The target is a bacterial hemerythrin-like domain-containing protein.

Target sequence: MKVEWNKSLETGIGIIDDQHKKLIERIDAFVQAVNNDDIEVIEDTVDYLIGYTIQHFGAEELIMIRNGYAGFKEHRDKHSSFINMVYEAKKSLLNKELTKEQIHHMRDELLSWTVEHIMTYDKIMTEKINKKI

Starting nanobody, numbered sequentially along the chain: EVQLLESGGGEVQPGGSLRLSCAASGFTSLVLLQSWYRQAPGKQREWVSHISASGNIHYAESVKGRFTISRDNAKNTLYLQMSSLRAEDTAVYYCARIVLTYYGLTEVWGQGTLVTVKP

In silico complex, binder last:
């Protein structure tokens, strides 16, 4: 099972779309590690995912601030919620508290959240920023 | 080979109601997002509503308060309850899914069902 970029995820803002492609690559690395049951690789891929996610969300928030985007607070709150979720997942992995089934569920939740966030909050943001009105 | 089939379209008077259904068939896959879109004659396809795997629901501003998205996981069916229909709601309505398959993230579309709101 491979997680690849799909054109349906495009927002229309090139730098955001480029960063989303790299985010999808990080998620794919995590999915592959889970599929191979390699716990050390799973932990490494979560670390890379956290680091890139923080950087990407920071870039989006700066874009929102520079453009005076009215939905900034709600959008940033979603970013904070995701970061907390991934940190809690990492803590559980490090403590060896998760079963194989729970790790697979975590994989599915991270994917679902990412797709929903791009398709809802990121597309609304980029659509409003692209409009002159 | 997931296939989506919309039904429930038809002609209705302004202010009327219709319920659209989207039945899915094929192999089970991880369903990440289920959506309704519409395309009016001569217009670009526009997003109407979606429901996420976790059950979060969002609506386009033009339909908020008039349309309700729902699903029945046991029947593998997505619904759109449309109320207070207006002439500008006339369009072909499509359901779509974003799923994770062996070949990656895939967007699957239905064939569409026509909704006509008579002036």
């Amino acid at each position: 099972m491979k997680v690849e970029w799909n054109k349906s995820l495009e927002t229309g803002i090139g730098i955001i779309d480029d960063q989303h492609k790299k985010l999808i690559e990080r998620i794919d690395a995590f999915v592959q590690a889970v599929n191979n049951d390699d716990i050390e690789v799973i932990e490494d891929t979560v670390d890379y995912l956290i680091g890139y996610t923080i950087q990407h969300f920071g870039a989006e928030e700066l874009i929102m601030i520079r453009n005076g985007y009215a939905g900034f607070k709600e959008h940033r709150d979603k970013h904070s919620s995701f970061i907390n979720m991934v940190y809690e997942a990492k803590k559980s992995l490090l403590n060896k508290e998760l079963t194989k089934e729970q790790i697979h569920h975590m994989r599915d939740e991270l994917l679902s959240w990412t797709v929903e966030h791009i398709m809802t909050y990121d597309k609304i943001m980029t659509e409003k920023i692209n409009k002159k009105i | 080979e997931v296939q989506l089939l919309e039904s429930g379209g038809g002609e209705v008077q302004p202010g009327g109601s219709l319920r659209l259904s989207c039945a899915a068939s094929g192999f089970t896959s991880l369903v990440l997002l289920q959506s309704w879109y519409r395309q009016a004659p001569g217009k670009q396809r526009e997003w109407v509503s979606h429901i996420s795997a976790s059950g979060n629901i969002h609506y386009a501003e033009s339909v908020k308060g008039r349309f309700t998205i729902s699903r029945d996981n046991a029947k593998n069916t997505l619904y759109l309850q449309m109320s207070s229909l207006r002439a500008e709601d006339t369009a072909v309505y499509y359901c779509a899914r974003i799923v994770l398959t062996y070949y990656g993230l895939t967007e699957v579309w239905g064939q569409g069902t026509l909704v006509t709101v008579k002036p």

All structures and binding effects described here are computed predictions rather than measurements.

The predicted outcome of S52Y+H58L+L100H+L105Y is a large loss of binding. In the parent sequence, Ser52 of CDR2 hydrogen-bonds to target Glu116, while Leu100 of CDR3 lies against target Met1, Val3 and Leu111. A bulky ring at the first site or a polar one at the second may fit poorly, but the mutant cannot be placed reliably, and no single mutation can be blamed.

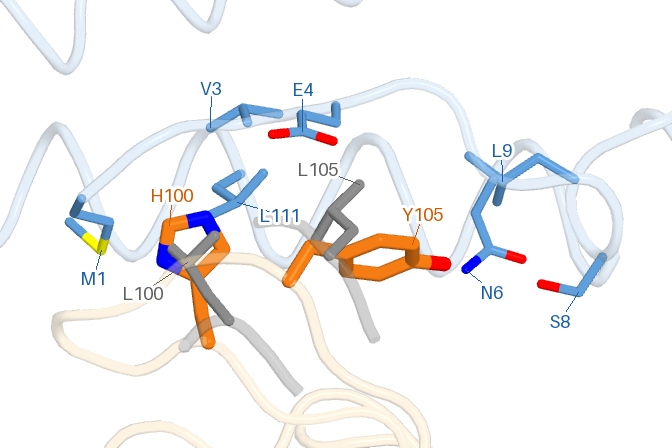
L105Y and L100H near target Met1, Val3, Asn6 and Leu111, with old side chains gray, new ones orange and target residues blue. Only one of the repeated predictions is pictured each time, with dashes for its possible hydrogen bonds; the text goes by what most predictions agree on, which may be fewer bonds.

Against the target, the L30I mutant is predicted to perform worse than the parent sequence. Leu30 of CDR1 rests against target Asp108. Isoleucine is similarly hydrophobic but branches closer to the backbone, so shape may matter here, although its own contacts are uncertain.

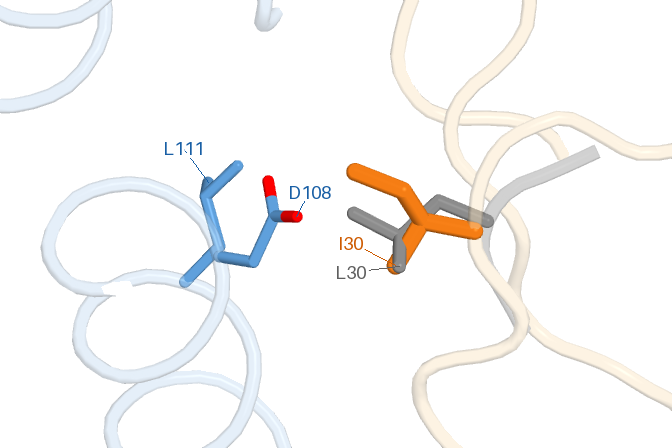
L30I beside target Asp108 and Leu111.

Were the binder to take on L33Q+I98H+L100Y+L105I, the expected result would be a loss of binding. Binder Leu33 and Ile98 both contact target Met119, and Ile98 also reaches target Val115. Glutamine and histidine may be poor partners for this nonpolar patch, but no dependable complex emerges to support that reading.

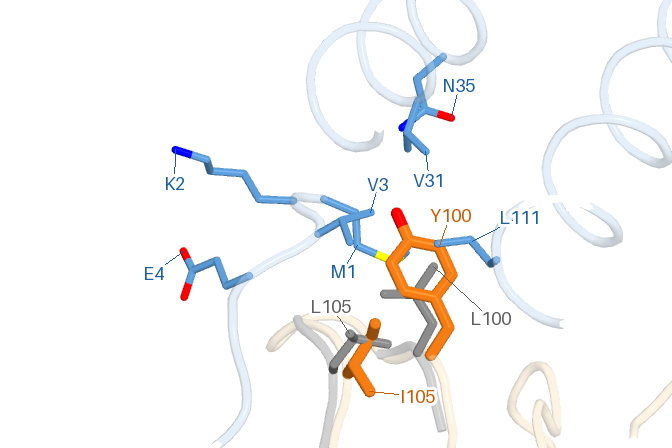
L100Y and L105I near target Met1, Val3 and Leu111.

Comparing S54V+Y102N+L105D+T106D with the parent sequence gives the parent a large advantage in predicted binding. Binder Ser54, Tyr102 and Thr106 only graze the target, whereas Leu105 forms a backbone hydrogen bond with target Asn6. Adjacent aspartates could unsettle this stretch of CDR3, though the mutant's placement is uncertain.

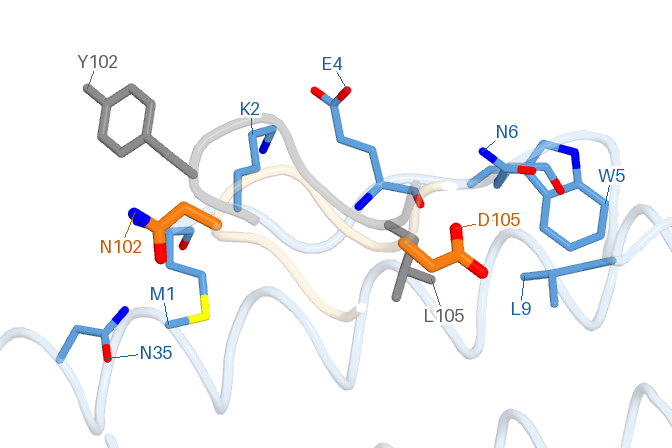
L105D and Y102N, overlaid on the parent's pose, near target Met1, Glu4 and Asn6.

The computed binding call for L32K is a large loss. Leu32 of CDR1 sits against Leu111, Ser112 and Val115 on a target helix. The mutant has no trustworthy binding geometry, plausibly because this largely nonpolar site cannot compensate for burying a charge.

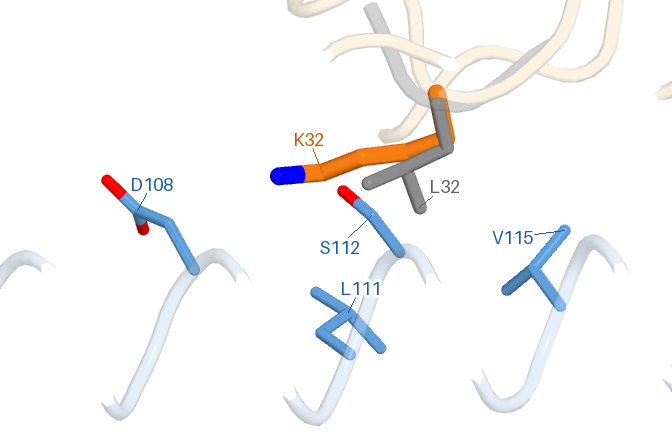
L32K beside target Leu111, Ser112 and Val115.

The predicted outcome of I98Y+V99D+L100Y+Y102E is a gain in binding, and this CDR3 mutant becomes the parent sequence. Binder Tyr98 keeps isoleucine's contact with target Val115, trades target Met119 for Leu9, and hydrogen-bonds to target Asn6 and Ser8. Tyr100 retains leucine's packing partners and adds a hydrogen bond to the backbone of target Met1. Both tyrosines thus combine a packing surface with polar bonding. Binder Glu102 meets target Met1 more fully than Tyr102 does, while Asp99 makes no lasting contact. The gain belongs to the set as a whole.

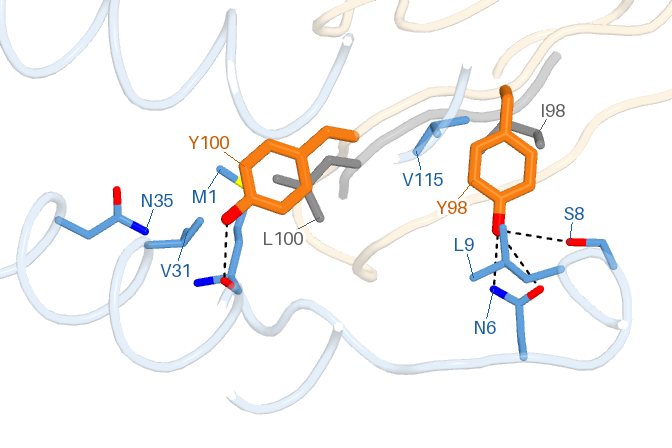
L100Y and I98Y among target Met1, Asn6, Ser8, Leu9 and Val115.

The Y100L mutant is predicted to perform worse against the target than the new parent sequence. Leucine still touches target Met1 and Val3, but loses the hydrogen bond to the Met1 backbone and the contact with target Leu111. This reversion isolates binder Tyr100 and suggests that its hydroxyl, its longer reach or both contribute.

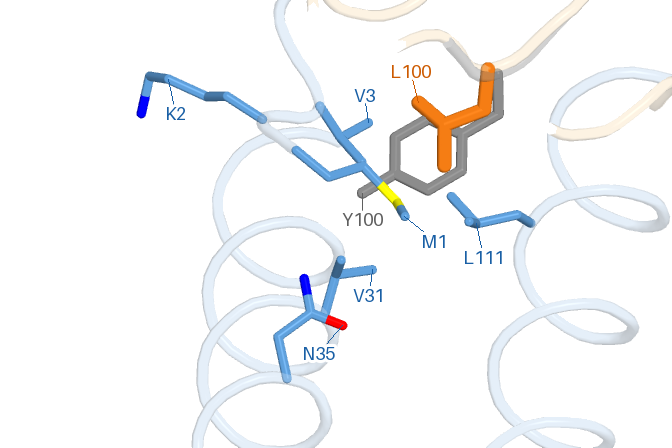
Y100L near target Met1, Val3 and Leu111.

Were the binder to take on S29L, the expected result would be improved binding. Ser29 of CDR1 has no stable partner, whereas leucine reaches target Met1, probably extending the hydrophobic cover of that residue. Elsewhere, binder Tyr98 gains contact with target Met119, and binder His50 loses a hydrogen bond to the same residue's backbone. S29L is carried forward.

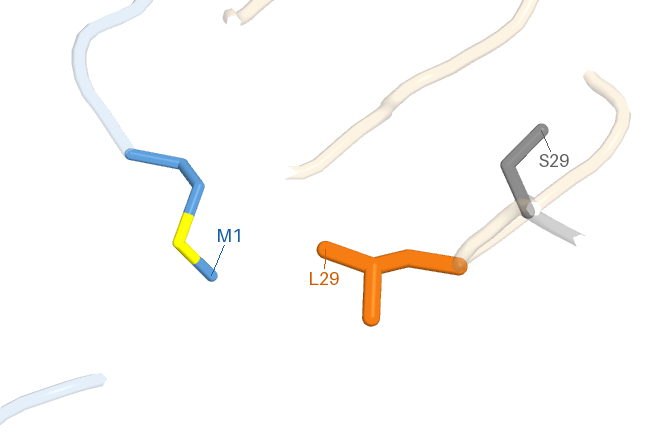
S29L beside target Met1.

Set against the parent sequence, L33H+S54R+Y100I+G104D is at a large disadvantage in modelled binding. Binder Leu33 lies against target Val115, Glu116 and Met119, where histidine may be too polar. Isoleucine also cannot reproduce the side-chain hydrogen bonding of Tyr100, here to target Met1 and Asn35. Either could matter, but the mutant yields no reliable complex.

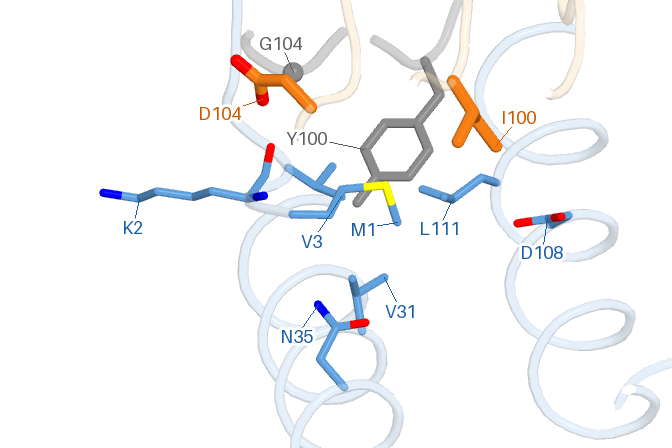
Y100I and G104D near target Met1, Lys2 and Asn35.

The computed binding call for L30Y+L32Y+L33F+H50S is a large loss. Three CDR1 leucines facing the target helix become aromatic at once, and the histidine that hydrogen-bonds to target Glu116 and Thr120 gives way to a short serine. Crowding and lost polar contacts are both plausible, though the new contacts remain unresolved.

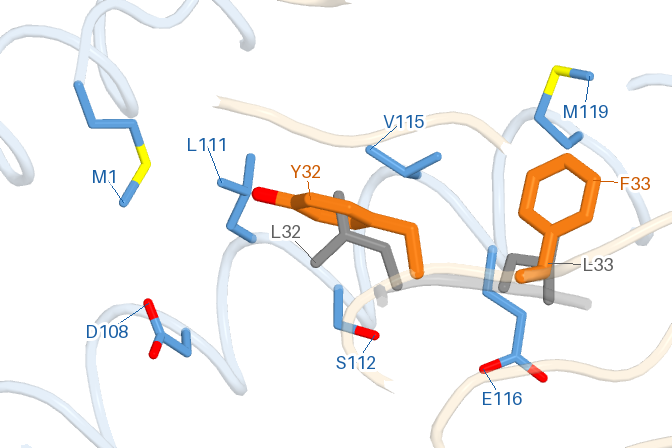
L33F and L32Y near target Leu111, Val115, Glu116 and Met119.

The predicted outcome of L105V is a large loss of binding. Leu105 of CDR3 leans on target Val3, which the shorter, β-branched valine may fail to reach. The mutant cannot be positioned with confidence, and that contact alone does not explain so large an effect.

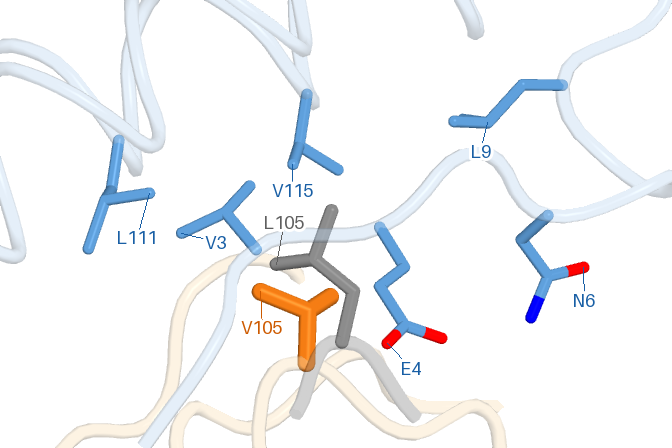
L105V near target Val3, Asn6 and Leu9.

Against the target, the L32D+Y100F+Y103L+E107V mutant is predicted to perform far worse than the parent sequence. Aspartate brings a charge to the site facing target Leu111, phenylalanine lacks the hydroxyl of binder Tyr100, and valine replaces a glutamate touching target Ser8. The result is consistent with L32K and Y100L, but no credible pose is available and the effects cannot be separated.

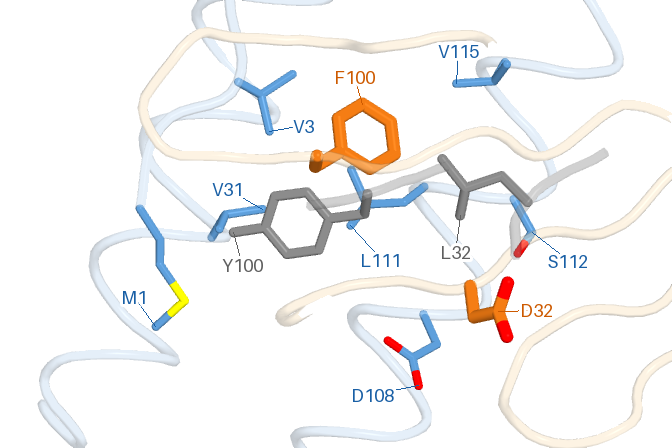
Y100F and L32D near target Met1, Leu111 and Ser112.

Were the binder to take on Y100L with Leu29 now present, the expected result would again be a loss of binding. Leucine keeps only its packing against target Met1, giving up the hydrogen bonds to target Met1 and Asn35 and the contact with target Leu111. Binder Leu29 apparently does not make the tyrosine redundant.

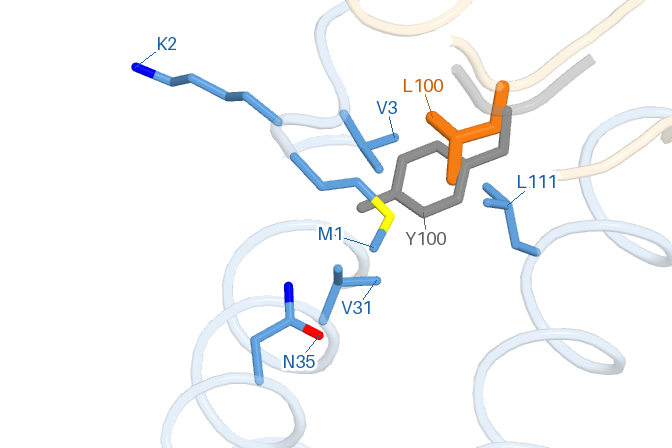
Y100L near target Met1, Asn35 and Leu111.

Comparing L32F with the parent sequence gives the mutant the advantage in predicted binding, and the mutation is kept. Phenylalanine retains contact with target Leu111 and Ser112, though without the backbone hydrogen bond to the latter, and extends to target Val115 and Glu116. Its broad, uncharged ring probably covers the helix more fully. Among other shifts, binder Leu30 reaches target Leu111 and binder Ser52 hydrogen-bonds to target Glu116, while binder His58 and Tyr98 lose hydrogen bonds to target Tyr121 and Ser8, respectively. A ring at position 32 is therefore unlikely, in itself, to explain the loss in the earlier mutant containing L32Y.

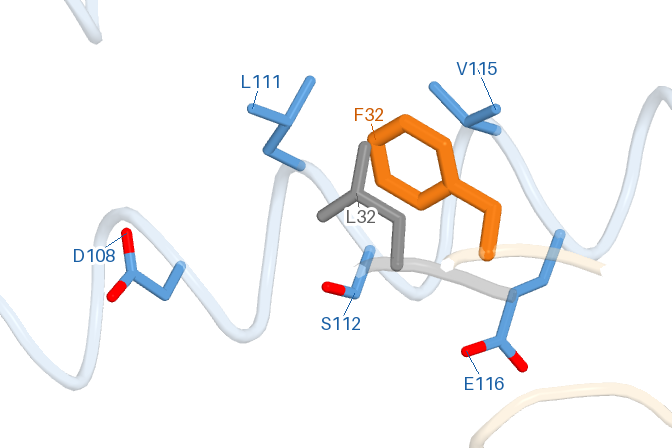
L32F beside target Leu111, Ser112, Val115 and Glu116.

The computed binding call for H58M is a loss. His58 of CDR2 contacts target Tyr121 and Ile124, whereas methionine keeps only Ile124. Nearby binder Asn56 also loses its contact with Tyr121 and its hydrogen bond to target Lys78, suggesting that the flat histidine ring organizes this edge better than a flexible chain does.

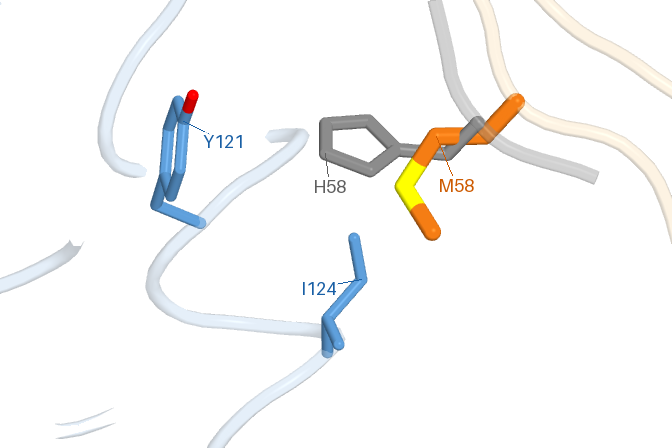
H58M beside target Tyr121 and Ile124.

The best design overall carries S29L+L32F+I98Y+V99D+L100Y+Y102E. It has a confidently modelled interface and is predicted to bind far better than the starting nanobody.

Final sequence: EVQLLESGGGEVQPGGSLRLSCAASGFTLLVFLQSWYRQAPGKQREWVSHISASGNIHYAESVKGRFTISRDNAKNTLYLQMSSLRAEDTAVYYCARYDYTEYGLTEVWGQGTLVTVKP

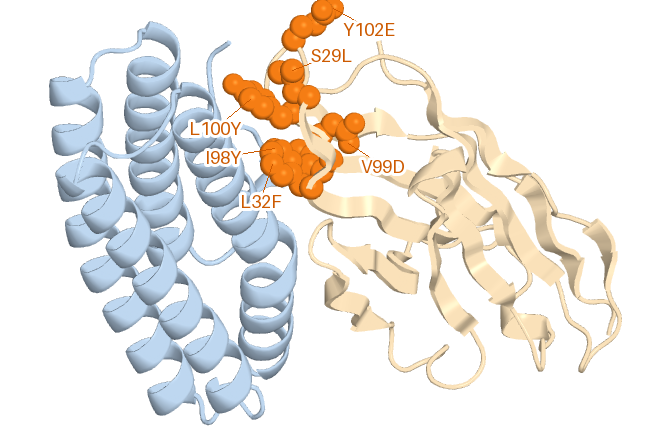
The final complex, with the target pale blue, the binder pale orange and the side chains that differ from the start as orange spheres.

The predictions favor a binder that covers the target helix from Asp108 to Thr120 with hydrophobic CDR1 side chains: Leu30, Phe32 and Leu33. At the target's N-terminus they favor binder Leu29 and Leu105 for packing, and Tyr100 for packing combined with hydrogen bonding. Binder Tyr98 bridges these two regions, although its contribution is never isolated. In CDR2 they favor retaining polar residues, with Ser52 and Ser54 at target Glu116, Asn56 at target Lys78, and His58 against target Tyr121 and Ile124. They disfavor charge at binder position 32, β-branched replacements at 30 and 105, leucine at 100 and methionine at 58.